Q: What surface of the target does this binder cover?

A: The target is a bacterial DUF1398 domain-containing protein. The binder, a helical miniprotein of 78 residues, lies across the end of one helix, a strand running into a loop, and a second loop leading into another helix. Every structure and every effect on binding described here comes from a computer model's assessment of the interface, not from measurement.

Q: The target sequence is: MNNEQEAAMRECAAGSLTGTLTFPEIIGRLASQGVERYHADYSRQETTYYLANGESLVVPVPHPDHETAVPFSTAEVEAAVRQSQRNEHSYLDFVRKTMAAGCVGYFVQITGRQVQYFGRNGEVHVERFPS

The starting binder is: GLKLSKEERKEFFKKFPSIKYFLESLYELYKQGEYKKLDKYIDFIFKYGNLSDKIKEIIYEFREFIKNDDDYERFLNR

Each step is compared with the template, meaning the best design so far. What happens with F44L, in the binder's third helix?

A: It is predicted to be very harmful. Binder Phe44 spreads its ring over the target's Ala13, Ala14, Leu17, Val59, Val61 and Pro62, whereas leucine keeps only Ala14. Leucine is also hydrophobic, but is probably too small to cover this broad, greasy patch.

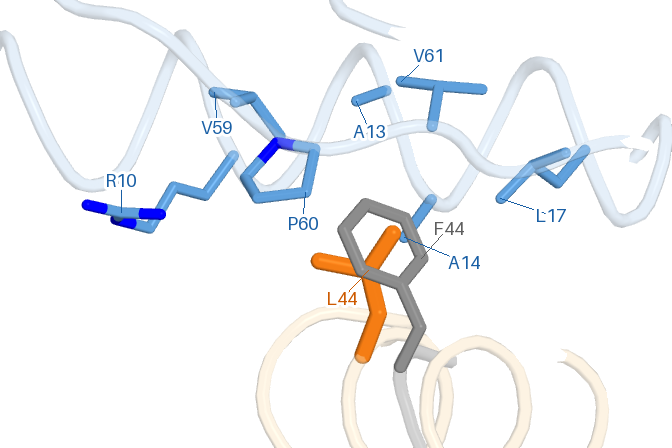
F44L, with the old side chain gray, the new one orange, and target residues including Ala14, Leu17 and Val59 blue. Throughout, dashed lines are the polar contacts of just the one model drawn; the description keeps to bonds found in a majority of the models.

Q: What about S18Q/Y21H/F44M/I45W, spanning the second and third helices?

A: That combination underperforms in silico. Binder Met44 reaches only Ala14 and Leu17 of the target patch, while Trp45 gives up target Leu17 for Thr20 and a hydrogen bond to Thr18. The binder's Gln18 and His21 keep the old contacts and add target Asn87. Thinner hydrophobic packing is a plausible cause, though no mutation is isolated.

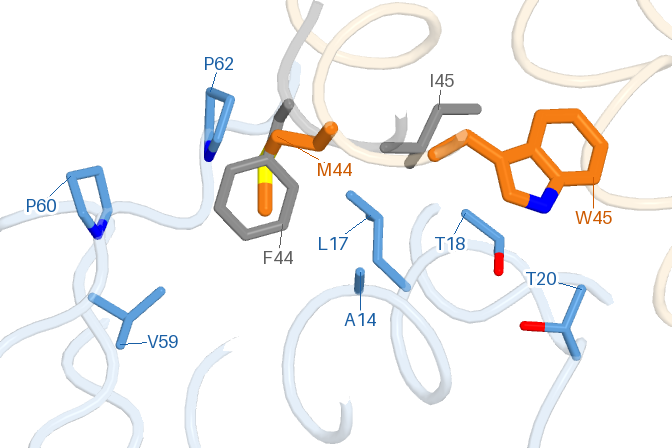
F44M and I45W near target Ala14, Leu17, Thr18 and Thr20.

Q: And Y21H by itself?

A: It is predicted to be harmless but no better, so the template stays. Like tyrosine, the histidine ring rests against the target's Glu88, His89 and Ser90. It adds a hydrogen bond to the backbone of target Asn87, with no evident benefit.

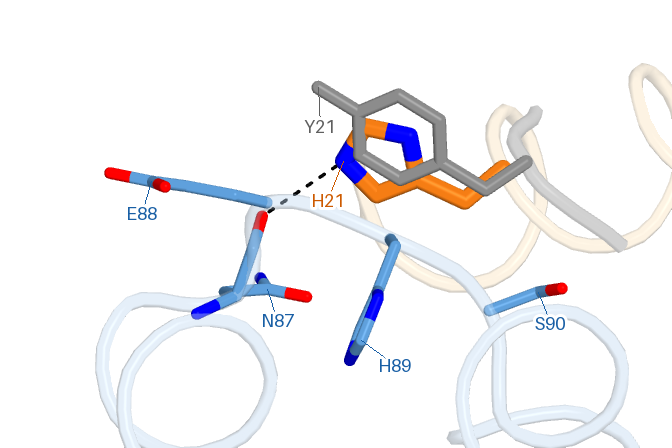
Y21H beside target Asn87, Glu88, His89 and Ser90.

Q: How does L2K/S18A/D39E/I45V fare?

A: By the model, it is less likely to bind. Lacking a hydroxyl, binder Ala18 loses the hydrogen bond to the backbone of target Gly19. Binder Val45 still meets target Leu17 and Thr18, and binder positions 2 and 39 make no lasting contact before or after. The lost bond may matter, but the four effects cannot be separated.

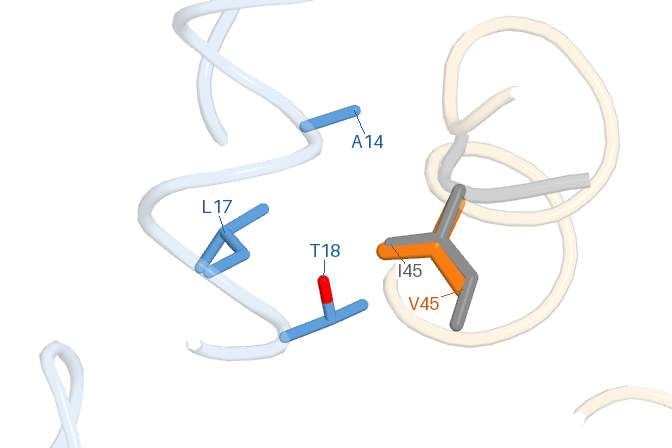
I45V with target Ala14, Leu17 and Thr18.

Q: What comes of S18N/K37H/Y41E/F44L?

A: This step underperforms badly in silico. In the binder's third helix, Lys37 forms a salt bridge with target Asp65, and both it and Tyr41 hydrogen-bond to the backbone of target His63. All those links disappear. Binder Glu41 brings a charge beside the target's nonpolar Leu17 and Pro62, and Leu44 only grazes its patch. Binder Asn18 does gain a bond to target Asn87, but F44L is already damaging alone, and the other losses may add to it.

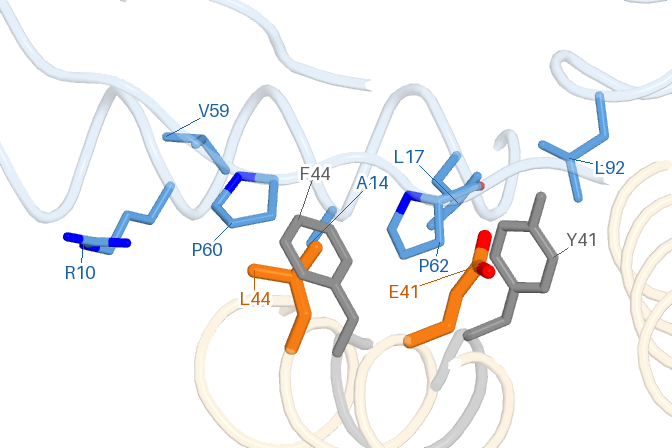
F44L and Y41E among target Ala14, Leu17, Val59, Pro62 and Leu92.

Q: What does I19L do in the second helix?

A: It is predicted to be helpful, and this design becomes the template. Binder Ile19 leans on target Thr18, whereas with leucine the two backbones form a hydrogen bond. Nearby, binder Phe16 and Pro17 reach target Thr20 and Asn87, respectively. Binder Ser18 switches its bond from target Gly19 to His89, and binder Ser25 loses one to target Ser90. Leucine branches farther from the backbone than isoleucine, which may let this end of the helix settle differently.

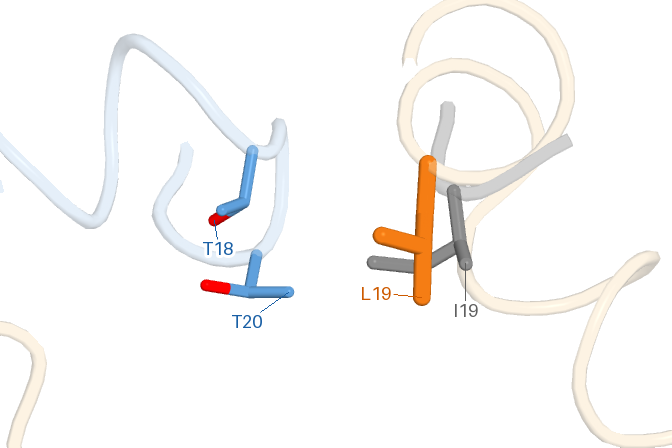
I19L next to target Thr18 and Thr20.

Q: With Leu19 carried forward, what about F16M/F22M/S25A/Y41D?

A: The model makes it far less likely to bind. The binder shifts on the target, and its positions 16 and 25 lose touch. Binder Phe22 contacts target Leu17, Thr18 and Leu92, but methionine retains only Thr18. Binder Asp41 merely brushes target Leu92. Removing three aromatic rings probably strips away too much packing, although the shift blurs individual effects.

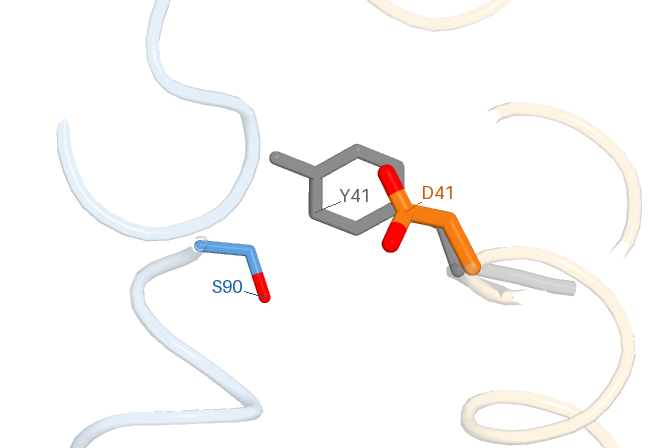
Y41D near target Ser90, with the old binder laid onto the new pose.

Q: And F16L/F22A/K37E/I55Q?

A: That set is predicted to be very harmful. Binder Ala22 cannot reach target Leu17 or Leu92. The charge reversal at binder position 37 removes the salt bridge to target Asp65, and the binder's Leu16 and Gln55 only skim target Thr20, where their predecessors sit firmly. Any of these losses could contribute.

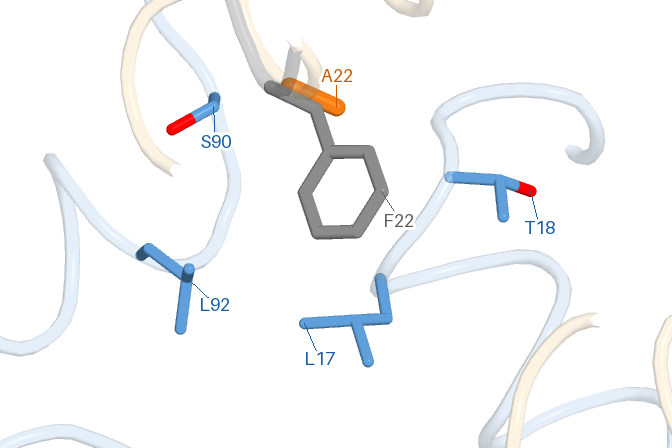
F22A facing target Leu17, Thr18, Ser90 and Leu92.

Q: What does F22G do alone?

A: It underperforms by a wide margin in silico. The ring's contacts with target Leu17, Thr18 and Leu92 vanish, leaving a faint touch on Ser90. This single mutation shows that binder position 22 matters. Phenylalanine probably fills the space between the two target leucines, and flexible glycine may also weaken the binder's second helix.

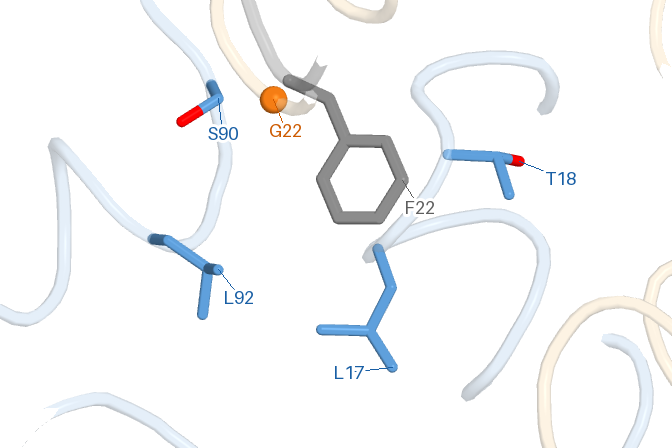
F22G facing target Leu17, Thr18, Ser90 and Leu92.

Q: How does Y21H behave on the Leu19 template?

A: The design is about as likely to bind, by the model, and the mutation is not kept. Histidine again preserves the packing on target Glu88, His89 and Ser90 and bonds to the Asn87 backbone. Binder Ser25 regains its bond to target Ser90 while binder Ser18 loses its bond to target His89, so the changes may offset each other.

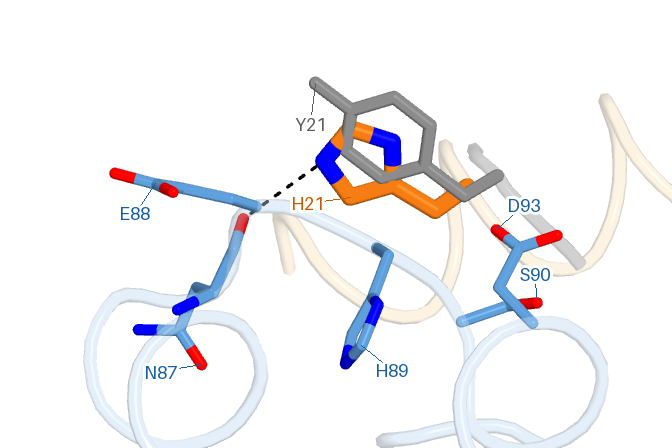
Y21H with target Asn87, Glu88, His89, Ser90 and Asp93.

Q: What is the result of Y41I/I45V/Y48N/I58A?

A: It is predicted to be harmless, without displacing the template. Binder Ile41 keeps only target Pro62 from tyrosine's wider footprint, and Val45 touches target Leu17 as well as Thr18. Binder Asn48 lies against target Arg10 as tyrosine does, while position 58, in the fourth helix, stays off the interface. The large ring of Tyr41 appears dispensable in this company, despite its many contacts.

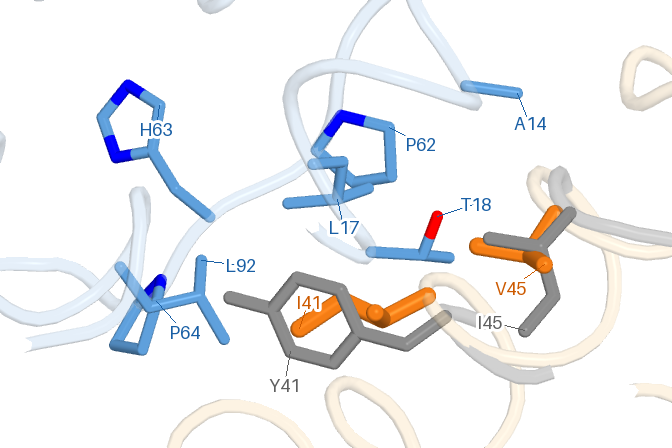
Y41I and I45V near target Leu17, Thr18, Pro62 and Leu92.

Q: What about S18P?

A: It performs on a par with the template in silico, so serine stays. Proline gives up the hydrogen bond to the backbone of target His89 and nestles against Gly19 and Asn87 instead. Proline is often tolerated in a helix's first turn, which may explain why it fits here.

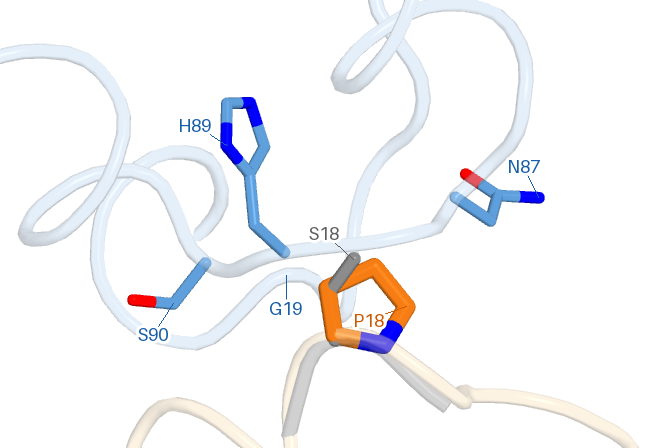
S18P beside target Gly19, Asn87, His89 and Ser90.

Q: How does S18G/L19A/F22Y/I45L turn out?

A: Binding is far less likely, by the model. The binder cannot be placed reliably, so there are no new contacts to explain the result. Tyrosine might push a hydroxyl into the nonpolar site of binder Phe22, and the helpful Leu19 is gone, but these explanations are conjecture.

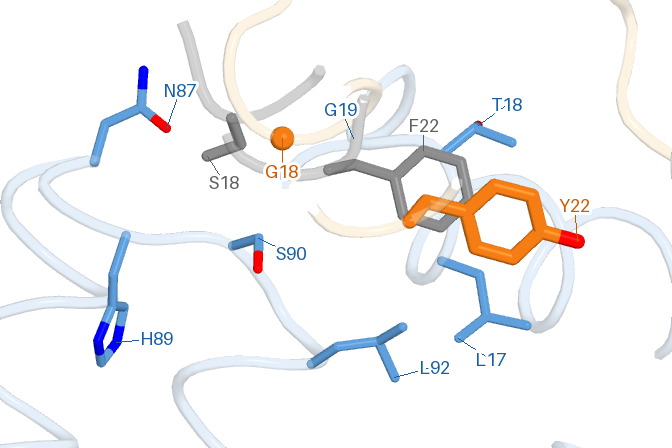
F22Y and S18G with target Leu17, Thr18, Gly19, His89 and Leu92.

Q: And Y21H/Y41I/I45V/Y48N?

A: This design outperforms the template in silico and replaces it, carrying all four mutations forward. Binder His21 hydrogen-bonds to the backbones of target Asn87 and Glu88, and binder Asn48 adds a bond to target Arg10. Binder Ile41 loses target Leu17 and His63 but holds Pro62 and Leu92, while Val45 covers target Leu17 and Thr18.

Compared with the neutral Y41I/I45V/Y48N/I58A step, this one adds His21 and retains Ile58. Since Y21H alone is also neutral, the gain seems to depend on the combination, perhaps because polar groups find partners at the edges while compact hydrophobic ones suffice between them.

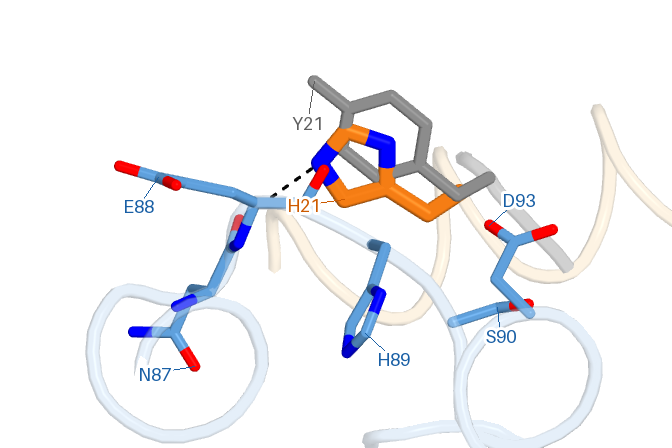
Y21H against target Asn87, Glu88, His89, Ser90 and Asp93.

Q: What does K37M do to that template?

A: It is predicted to be harmless, though with no gain it is not adopted. Binder Lys37 has hydrogen bonds to target Gln45 and the His63 backbone, plus the Asp65 salt bridge. Methionine loses these but lies along target Pro62, His63 and Pro64. Packing by a long side chain can apparently stand in for the polar links.

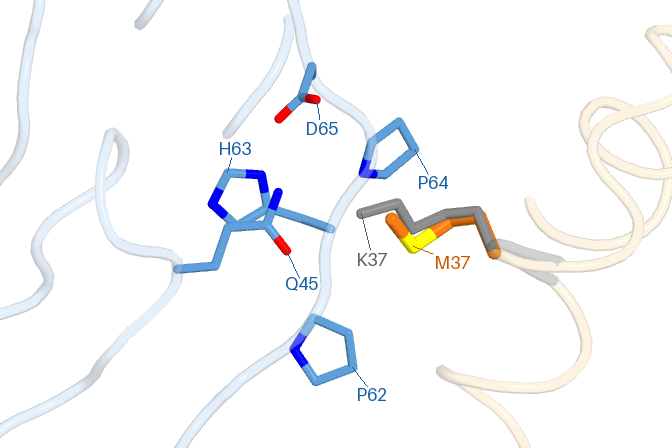
K37M near target Gln45, Pro62, His63, Pro64 and Asp65.

Q: What happens with S18F/L19Y/K37R/V45A?

A: In silico, it underperforms severely. Binder Arg37 keeps most of lysine's contacts, including the salt bridge. The binder's Phe18 and Tyr19 touch the target, but the hydrogen bonds from those positions to target Asn87 and Thr18 are lost, and binder Phe16, Pro17 and Ile55 lose their contacts. Binder Ala45 hardly reaches the surface. Crowding at the start of the second helix and a gap at position 45 are both plausible causes.

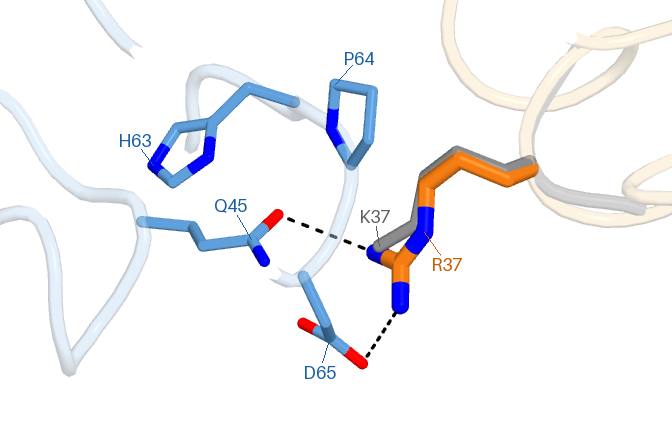
K37R near target Gln45, His63, Pro64 and Asp65.

Q: Which design is best overall?

A: The one carrying I19L/Y21H/Y41I/I45V/Y48N. By the model it is more likely to bind than the starting design, and its interface is predicted with confidence.

Its sequence is: GLKLSKEERKEFFKKFPSLKHFLESLYELYKQGEYKKLDKIIDFVFKNGNLSDKIKEIIYEFREFIKNDDDYERFLNR

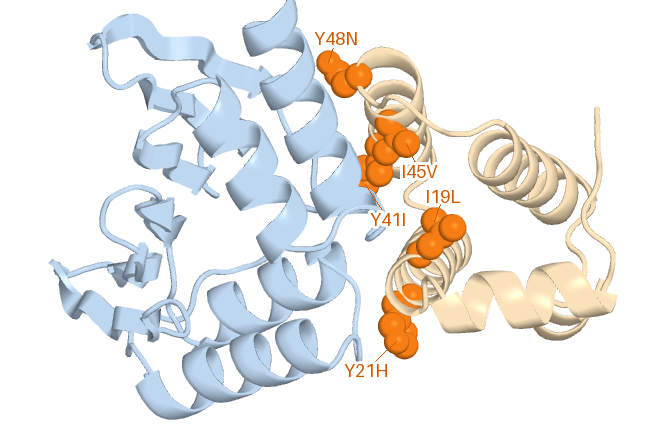
The whole final complex, with the target pale blue, the binder pale orange and the side chains that differ from the start as orange spheres.

Q: So what does this target want from a binder?

A: The predictions favor two phenylalanine anchors: binder Phe22 against target Leu17, Thr18 and Leu92, and binder Phe44 on the patch around target Ala14, Leu17, Val59 and Pro62. They also prefer leucine to isoleucine at binder position 19. As a group, they favor compact hydrophobic Ile41 and Val45 on the binder, flanked by His21 bonding to the target's loop backbone and Asn48 bonding to target Arg10. There is some freedom at binder position 18, which accepts serine or proline, and at 37, which accepts lysine or methionine.

Above all, the predictions argue against shrinking either anchor. Less certainly, since the evidence comes from combined mutations, they disfavor acidic residues at binder positions 37 and 41, bulky rings at 18 and 19, and alanine at 45.